Interviewer: The starting design is an 87-residue minibinder: SRVLDYIEKLLEEYKRTGDEKIKMRAIRLAQKVIIAILYDDGSDIKNVSEDERRKLYEWLEILASSPDVSRDELIEILEYLIKLENR

Its target is a Nudix hydrolase domain-containing protein: MADAPEFASREDWLNSLHRVFAAAGCLITDPEGRVLIVKAGYRDDWQFVGGTVDLGENAQQCATRELHEETGLHREAGDLLVVAWTHPSGELGHPACHFLFDLGVFPADTPIVLPEGELDAYRWATVPEALALLGPARALRLEAGLAARADGRARVVTAPNSGF

Structure prediction before any mutation:
């Protein structure tokens, strides 16, 4: 007896597939190697500039759009540095796939305009400070991203405590 | 929280104007908040039940159909997020 379900249509087959939520972030540094990180009021950890990929865009376009929305800066996102998988907590849900793109170097005195109500603060943090403030999953992405920028080799990583 | 105060502001303005830019901003903000609750173990949103998580996953899927999210769906989602924070 066959173990695989028989699909009546292409739509039924598509609905049987696992889903992955996509998000994109920006690696932004100053000339001293400090990392731009931002703080939303609804979480304890700091985060990269970034957000969820919208319908009709790819992850690189998402990083470009989020840069402008979250900082007021204009720059097209560069190389892909990291693809990171984050397993959701609990028994329900879908993995998240985080893309970290290189946004290069901005002077530390560059004016940053945060979106009203969404982000509370920003910081040009040294790498040790950023690793401490970002939390484990984002810290892993930062380490991988800096390595990828340095040697030109993108990384695939899995968040800590993930089954991947 | 400041995010939820802003969500209330967006909700009121969206109800009044129906503005597509406000709709898309609200959708993106809702997505970010829901994802933080569901995926960030260090989130400051505490004690989210399995039923609440199931509801949040359902709404995240609805939000993924943007800009096709209906007015009523978006209002319901935003009102739920406000209540979840205030419980």
């Amino acid at each position: 007896m066959a173990d695989a379900p028989e699909f009546a249509s292409r739509e039924d087959w598509l609905n049987s597939l696992h889903r992955v939520f996509a998000a994109a972030g920006c690696l932004i540094t100053d000339p001293e190697g400090r990392v731009l990180i931002v703080k939303a009021g609804y979480r304890d950890d700091w985060q990269f500039v970034g957000g969820t990929v919208d319908l009709g865009e790819n992850a690189q376009q998402c990083a470009t759009r989020e840069l402008h929305e979250e900082t007021g800066l204009h720059r097209e996102a560069g190389d892909l540095l990291v693809v990171a998988w984050t397993h959701p907590s609990g028994e329900l849900g879908h993995p998240a796939c985080h893309f970290l793109f290189d946004l290069g170097v901005f002077p530390a005195d560059t004016p940053i305009v945060l979106p009203e109500g969404e982000l509370d603060a920003y910081r040009w943090a040294t790498v040790p400070e950023a690793l401490a403030l970002l939390g484990p999953a984002r810290a892993l992405r930062l380490e991988a991203g800096l390595a990828a920028r340095a040697d030109g080799r993108a990384r695939v990583v899995t968040a800590p405590n993930s089954g991947f | 929280s400041r995010v939820l105060d802003y969500i209330e502001k967006l909700l009121e303005e969206y109800k009044r104007t129906g503005d597509e830019k406000i709709k898309m901003r609200a959708i993106r903000l809702a997505q970010k908040v829901i994802i933080a609750i569901l995926y960030d173990d260090g989130s400051d949103i505490k004690n989210v039940s399995e039923d609440e998580r199931r509801k949040l996953y359902e709404w995240l899927e609805i939000l993924a159909s943007s800009p096709d999210v209906s007015r009523d769906e978006l209002i319901e989602i935003l009102e739920y997020l406000i209540k979840l924070e205030n419980r």

How do they fit together?

Designer: The binder's second helix lies at the center, with Arg28 and Lys32 meeting acidic target residues, and Val33, Ala36 and Tyr39 resting against target Tyr42 or Phe21. The first and third helices and a loop also touch the target. All binding effects here are estimated from computed structures, without experimental testing.

Interviewer: What comes of giving the binder serine in place of Glu50 and asparagine in place of Tyr57?

Designer: The ranking hardly moves, so the start remains the incumbent. Both third-helix replacements only graze the target. Tyr57's packing and hydrogen bond to the backbone of target Leu92 appear dispensable.

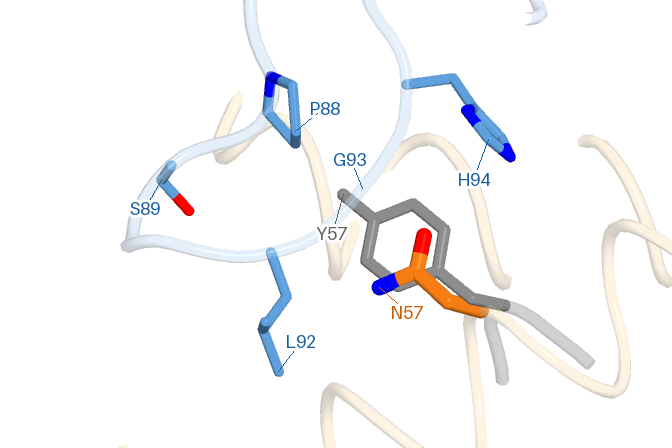
Asparagine (orange) in place of binder Tyr57 (gray), near target Leu92, Gly93 and His94 (blue). Only one of the repeated predictions is pictured each time, with dashes for its possible hydrogen bonds; the text follows the consensus of the predictions, so the two can differ.

Interviewer: And arginine in place of Gln31, with serine in place of Asp40?

Designer: That ranks higher and becomes the incumbent. On the second helix, Gln31 rests against target Thr52, whereas arginine hydrogen-bonds to it and forms a salt bridge with target Asp54. The loop serine gives up bridges to target Arg43 and Arg138. Either replacement could explain the gain.

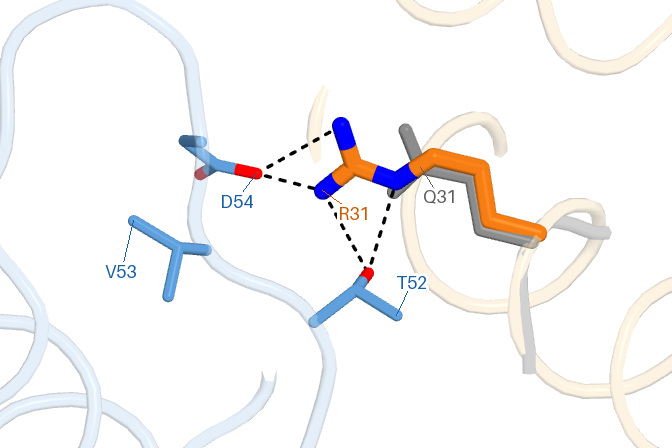
Arginine in place of binder Gln31, beside target Thr52 and Asp54.

Interviewer: What about glutamate in place of Tyr6 and isoleucine in place of the binder's Asp44?

Designer: Computed binding goes up, and both carry forward. The loop isoleucine keeps the backbone hydrogen bond with target Tyr42 and extends its packing to target Arg43, suggesting that a nonpolar side chain suits this patch. On the first helix, Glu6 adds contact with target Glu116 despite their like charges. Their contributions aren't separated.

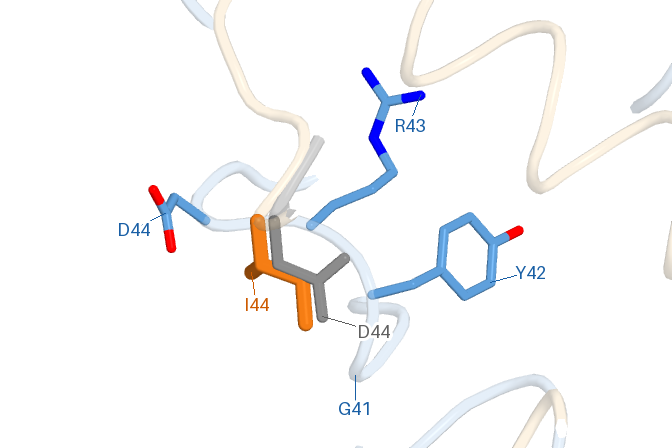
Isoleucine in place of binder Asp44, beside target Tyr42 and Arg43.

Interviewer: How does leucine in place of Ala64 fare, with phenylalanine in place of Ser65?

Designer: This step is predicted to improve binding, giving a new incumbent. Neither small third-helix residue touches the target consistently. Leu64 now reaches target Phe21 and Thr52, while Phe65 lies against target Arg19 and His94, plausibly burying more surface.

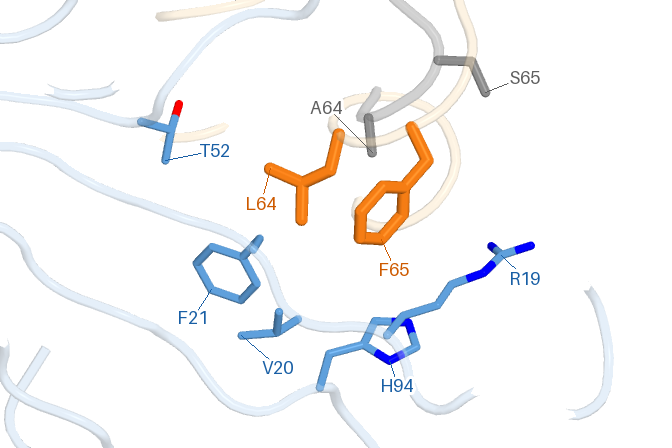
Leucine and phenylalanine in place of binder Ala64 and Ser65, with the old binder overlaid on the new pose, near target Arg19, Phe21, Thr52 and His94.

Interviewer: Next, histidine in place of Arg28 and valine in place of Ile44?

Designer: It ranks worse and is dropped. His28 hydrogen-bonds to target Asp54 but lacks arginine's salt bridges to that residue and target Glu69. The smaller valine loses contact with target Gly41 and Arg43. Either loss may matter.

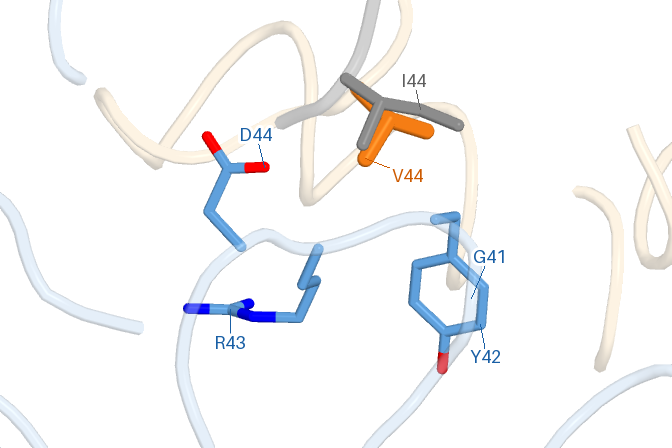
Valine in place of binder Ile44, near target Gly41, Tyr42 and Arg43.

Interviewer: And isoleucine in place of Arg31, with tyrosine in place of Ile35?

Designer: Computed binding goes down sharply, so the incumbent stays. Ile31 cannot make arginine's polar contacts with target Thr52 and Asp54. One helical turn along, Tyr35 keeps the packing against target Phe21 and Phe164 and adds a hydrogen bond to target His98. Lost charge pairing or crowding by the ring could be responsible.

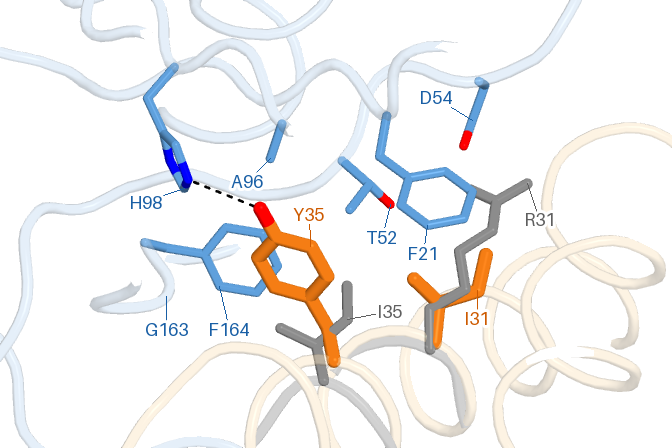
Isoleucine and tyrosine in place of binder Arg31 and Ile35, near target Phe21, Thr52, Asp54 and His98.

Interviewer: What of lysine in place of Asp41 and valine in place of Leu64?

Designer: It ranks about level, and neither is kept. Loop position 41 loses its backbone hydrogen bond with target Ser162. Valine no longer reaches target Thr52 but still touches target Phe21, which may suffice.

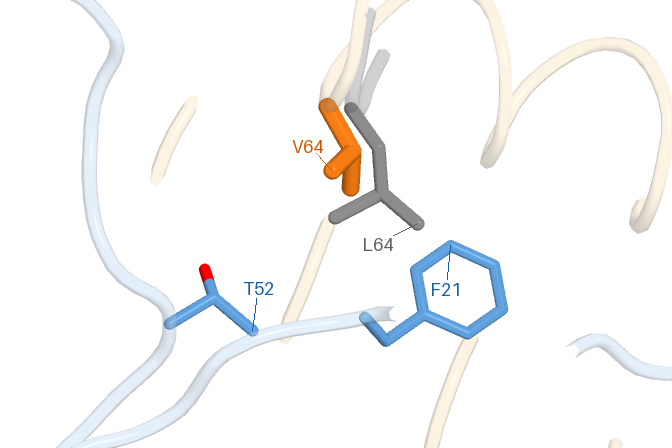
Valine in place of binder Leu64, near target Phe21 and Thr52.

Interviewer: Then phenylalanine in place of Ile44 and alanine in place of Pro67?

Designer: Predicted binding is essentially unchanged, and the incumbent stands. Phe44 retains the packing and backbone bond with target Tyr42, though not the contacts with its neighbors. Loop position 67 only brushes target Leu55 either way.

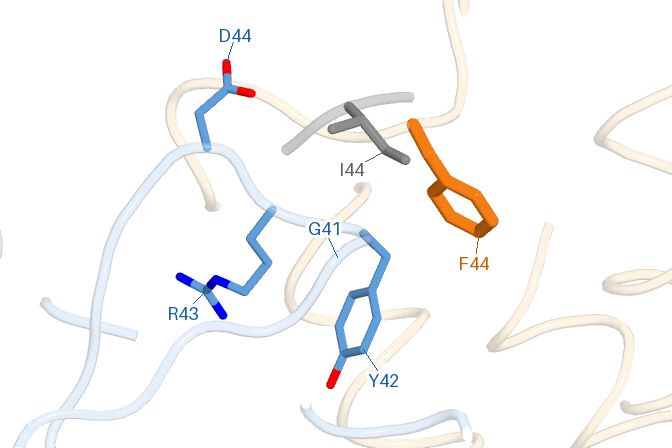
Phenylalanine in place of binder Ile44, near target Tyr42 and Arg43.

Interviewer: How about glutamine in place of Arg28 and lysine in place of Leu64?

Designer: By the model, this is far less likely to bind, and it is set aside. Neutral Gln28 loses the bridges to target Asp54 and Glu69. Lys64 makes its own bridge to Asp54 but gives up packing against target Phe21. A new charge pair apparently cannot compensate.

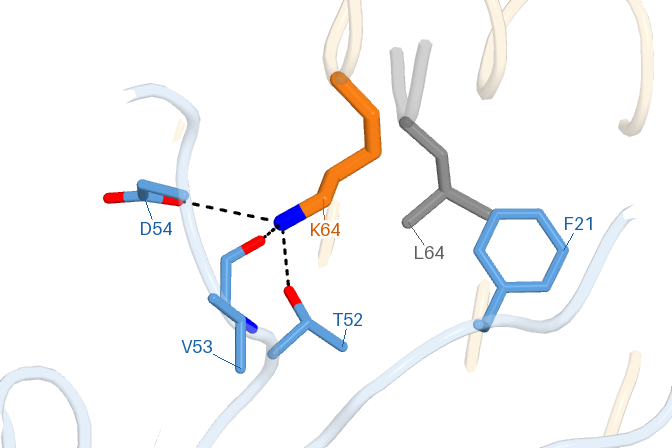
Lysine in place of binder Leu64, near target Phe21, Thr52 and Asp54.

Interviewer: And lysine in place of Arg31, with serine in place of Gly42?

Designer: That roughly ties with the incumbent, which stays. Lysine reproduces arginine's bonds to target Thr52 and Asp54, so either positive side chain seems to serve. The loop serine adds hydrogen bonds to target Arg43 and Asp45 without evident benefit.

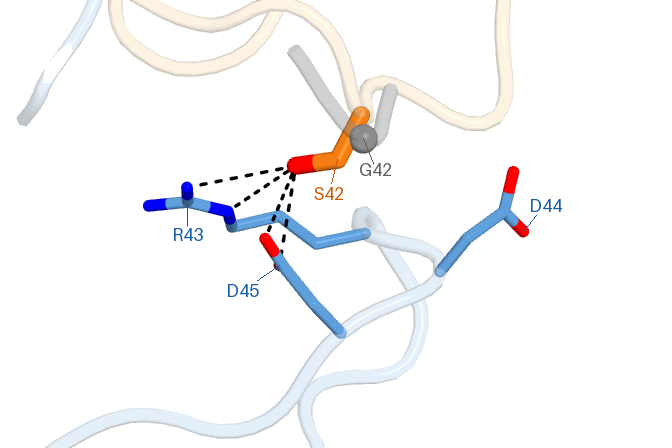
Serine in place of binder Gly42, beside target Arg43, Asp44 and Asp45.

Interviewer: What happens with aspartate in place of Glu61 and alanine in place of Phe65?

Designer: The rank holds about steady, and neither carries forward. Both shorter side chains lose touch with the target, removing Glu61's bridge to target Arg19 and Phe65's packing. This suggests that Leu64 matters more than Phe65 in their earlier joint gain.

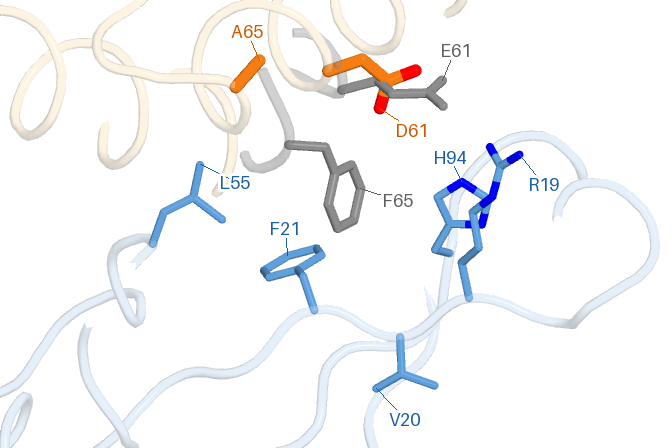
Aspartate and alanine in place of binder Glu61 and Phe65, near target Arg19 and His94.

Interviewer: And the step with tryptophan in place of Arg2 and isoleucine in place of Ala36?

Designer: It ranks far lower and is discarded. On the first helix, Trp2 trades a salt bridge with target Asp120 for a hydrogen bond and broader packing. Ile36 touches target Tyr42 and Arg43 just as alanine does. It may be too bulky there, but the contacts don't explain the drop.

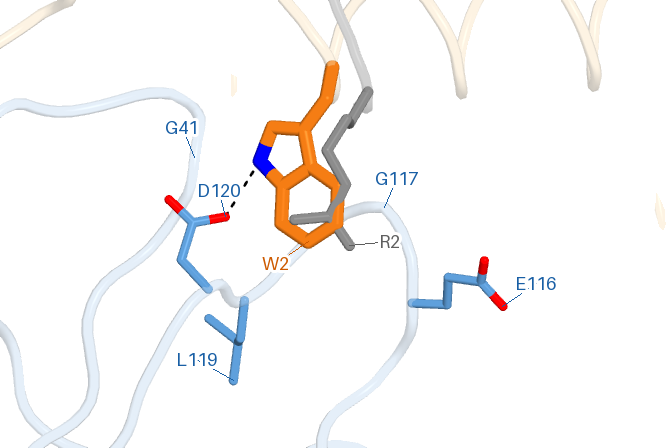
Tryptophan in place of binder Arg2, near target Gly117, Leu119 and Asp120.

Interviewer: What about tyrosine in place of Arg2 and methionine in place of Lys32?

Designer: Computed binding barely shifts, leaving the incumbent in place. Tyr2 loses the bridge to target Asp120. Met32 still rests against target Tyr42 but forfeits the bridges to target Glu66, Glu70 and Glu118. Those charge pairs look important, yet appear expendable in this combination.

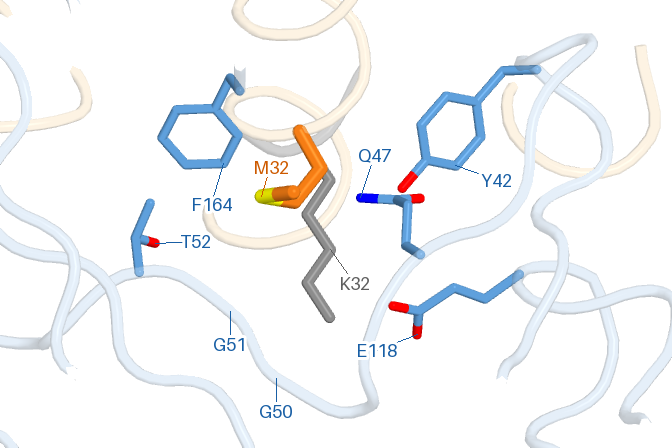
Methionine in place of binder Lys32, near target Tyr42, Gly50 and Glu118.

Interviewer: Next, tryptophan in place of Ser40 and asparagine in place of Gly42?

Designer: The pair is predicted to impair binding and isn't kept. Where serine only skims the target, Trp40 lies against target Arg43 and Phe164, and Asn42 adds a hydrogen bond to target Asp45. However, binder Ala36 loses contact with target Tyr42, and binder Tyr39 loses its backbone bond with Phe164. The bulkier loop may unsettle the adjoining helix.

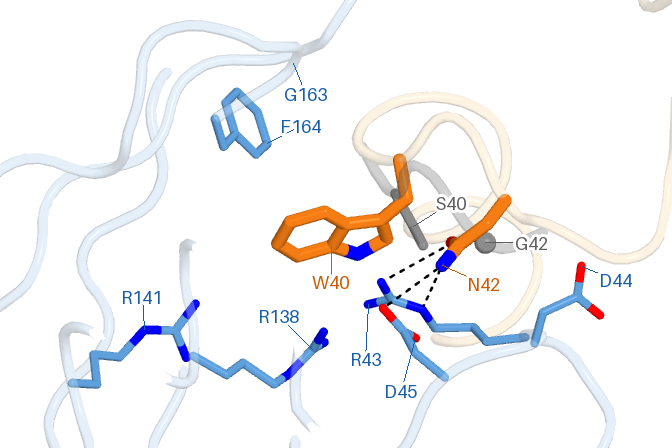
Tryptophan and asparagine in place of binder Ser40 and Gly42, near target Arg43, Asp45 and Phe164.

Interviewer: And isoleucine in place of Val3, with glutamine in place of Leu29?

Designer: This ranks much worse, so the incumbent remains. On the first helix, Ile3 keeps valine's contacts with target Tyr42 and Gly117. On the second, Gln29 largely loses leucine's packing against target Glu118, and binder Val33 parts from Tyr42. The helices may sit less well, though neither replacement can be singled out.

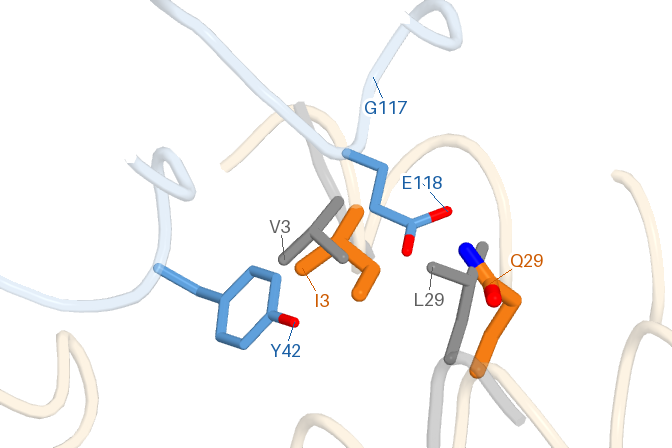
Isoleucine and glutamine in place of binder Val3 and Leu29, near target Tyr42, Gly117 and Glu118.

Interviewer: Which design ranks best overall?

Designer: The incumbent, which ranks far higher than the start and has a confidently predicted interface: SRVLDEIEKLLEEYKRTGDEKIKMRAIRLARKVIIAILYSDGSIIKNVSEDERRKLYEWLEILLFSPDVSRDELIEILEYLIKLENR

It carries the replacements Glu6, Arg31, Ser40, Ile44, Leu64 and Phe65.

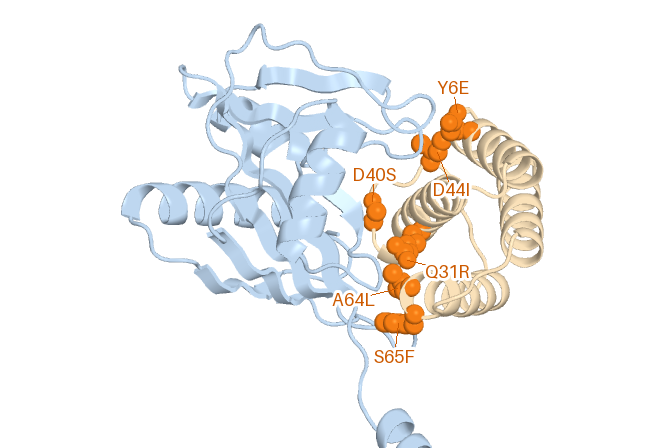
The whole final complex, with the target pale blue, the binder pale orange and side chains that differ from the start as orange spheres.

Interviewer: So what does this target want from a binder?

Designer: With paired replacements, each position's role is an inference. The predictions favor long, positive side chains at binder positions 28 and 31, facing the target's acidic patch at Asp54 and Glu69. They also favor nonpolar packing: isoleucine or phenylalanine at 44 against target Tyr42, and leucine or valine at 64 against target Phe21. Binder positions 32, 57, 61 and 65 look more forgiving.

They favor retaining binder Val3, Leu29, Ile35 and Ala36, and avoiding lost charge at 28 or 31, lysine at 64, and added bulk at 40 and 42 together. Extra contacts alone do not ensure better predicted binding.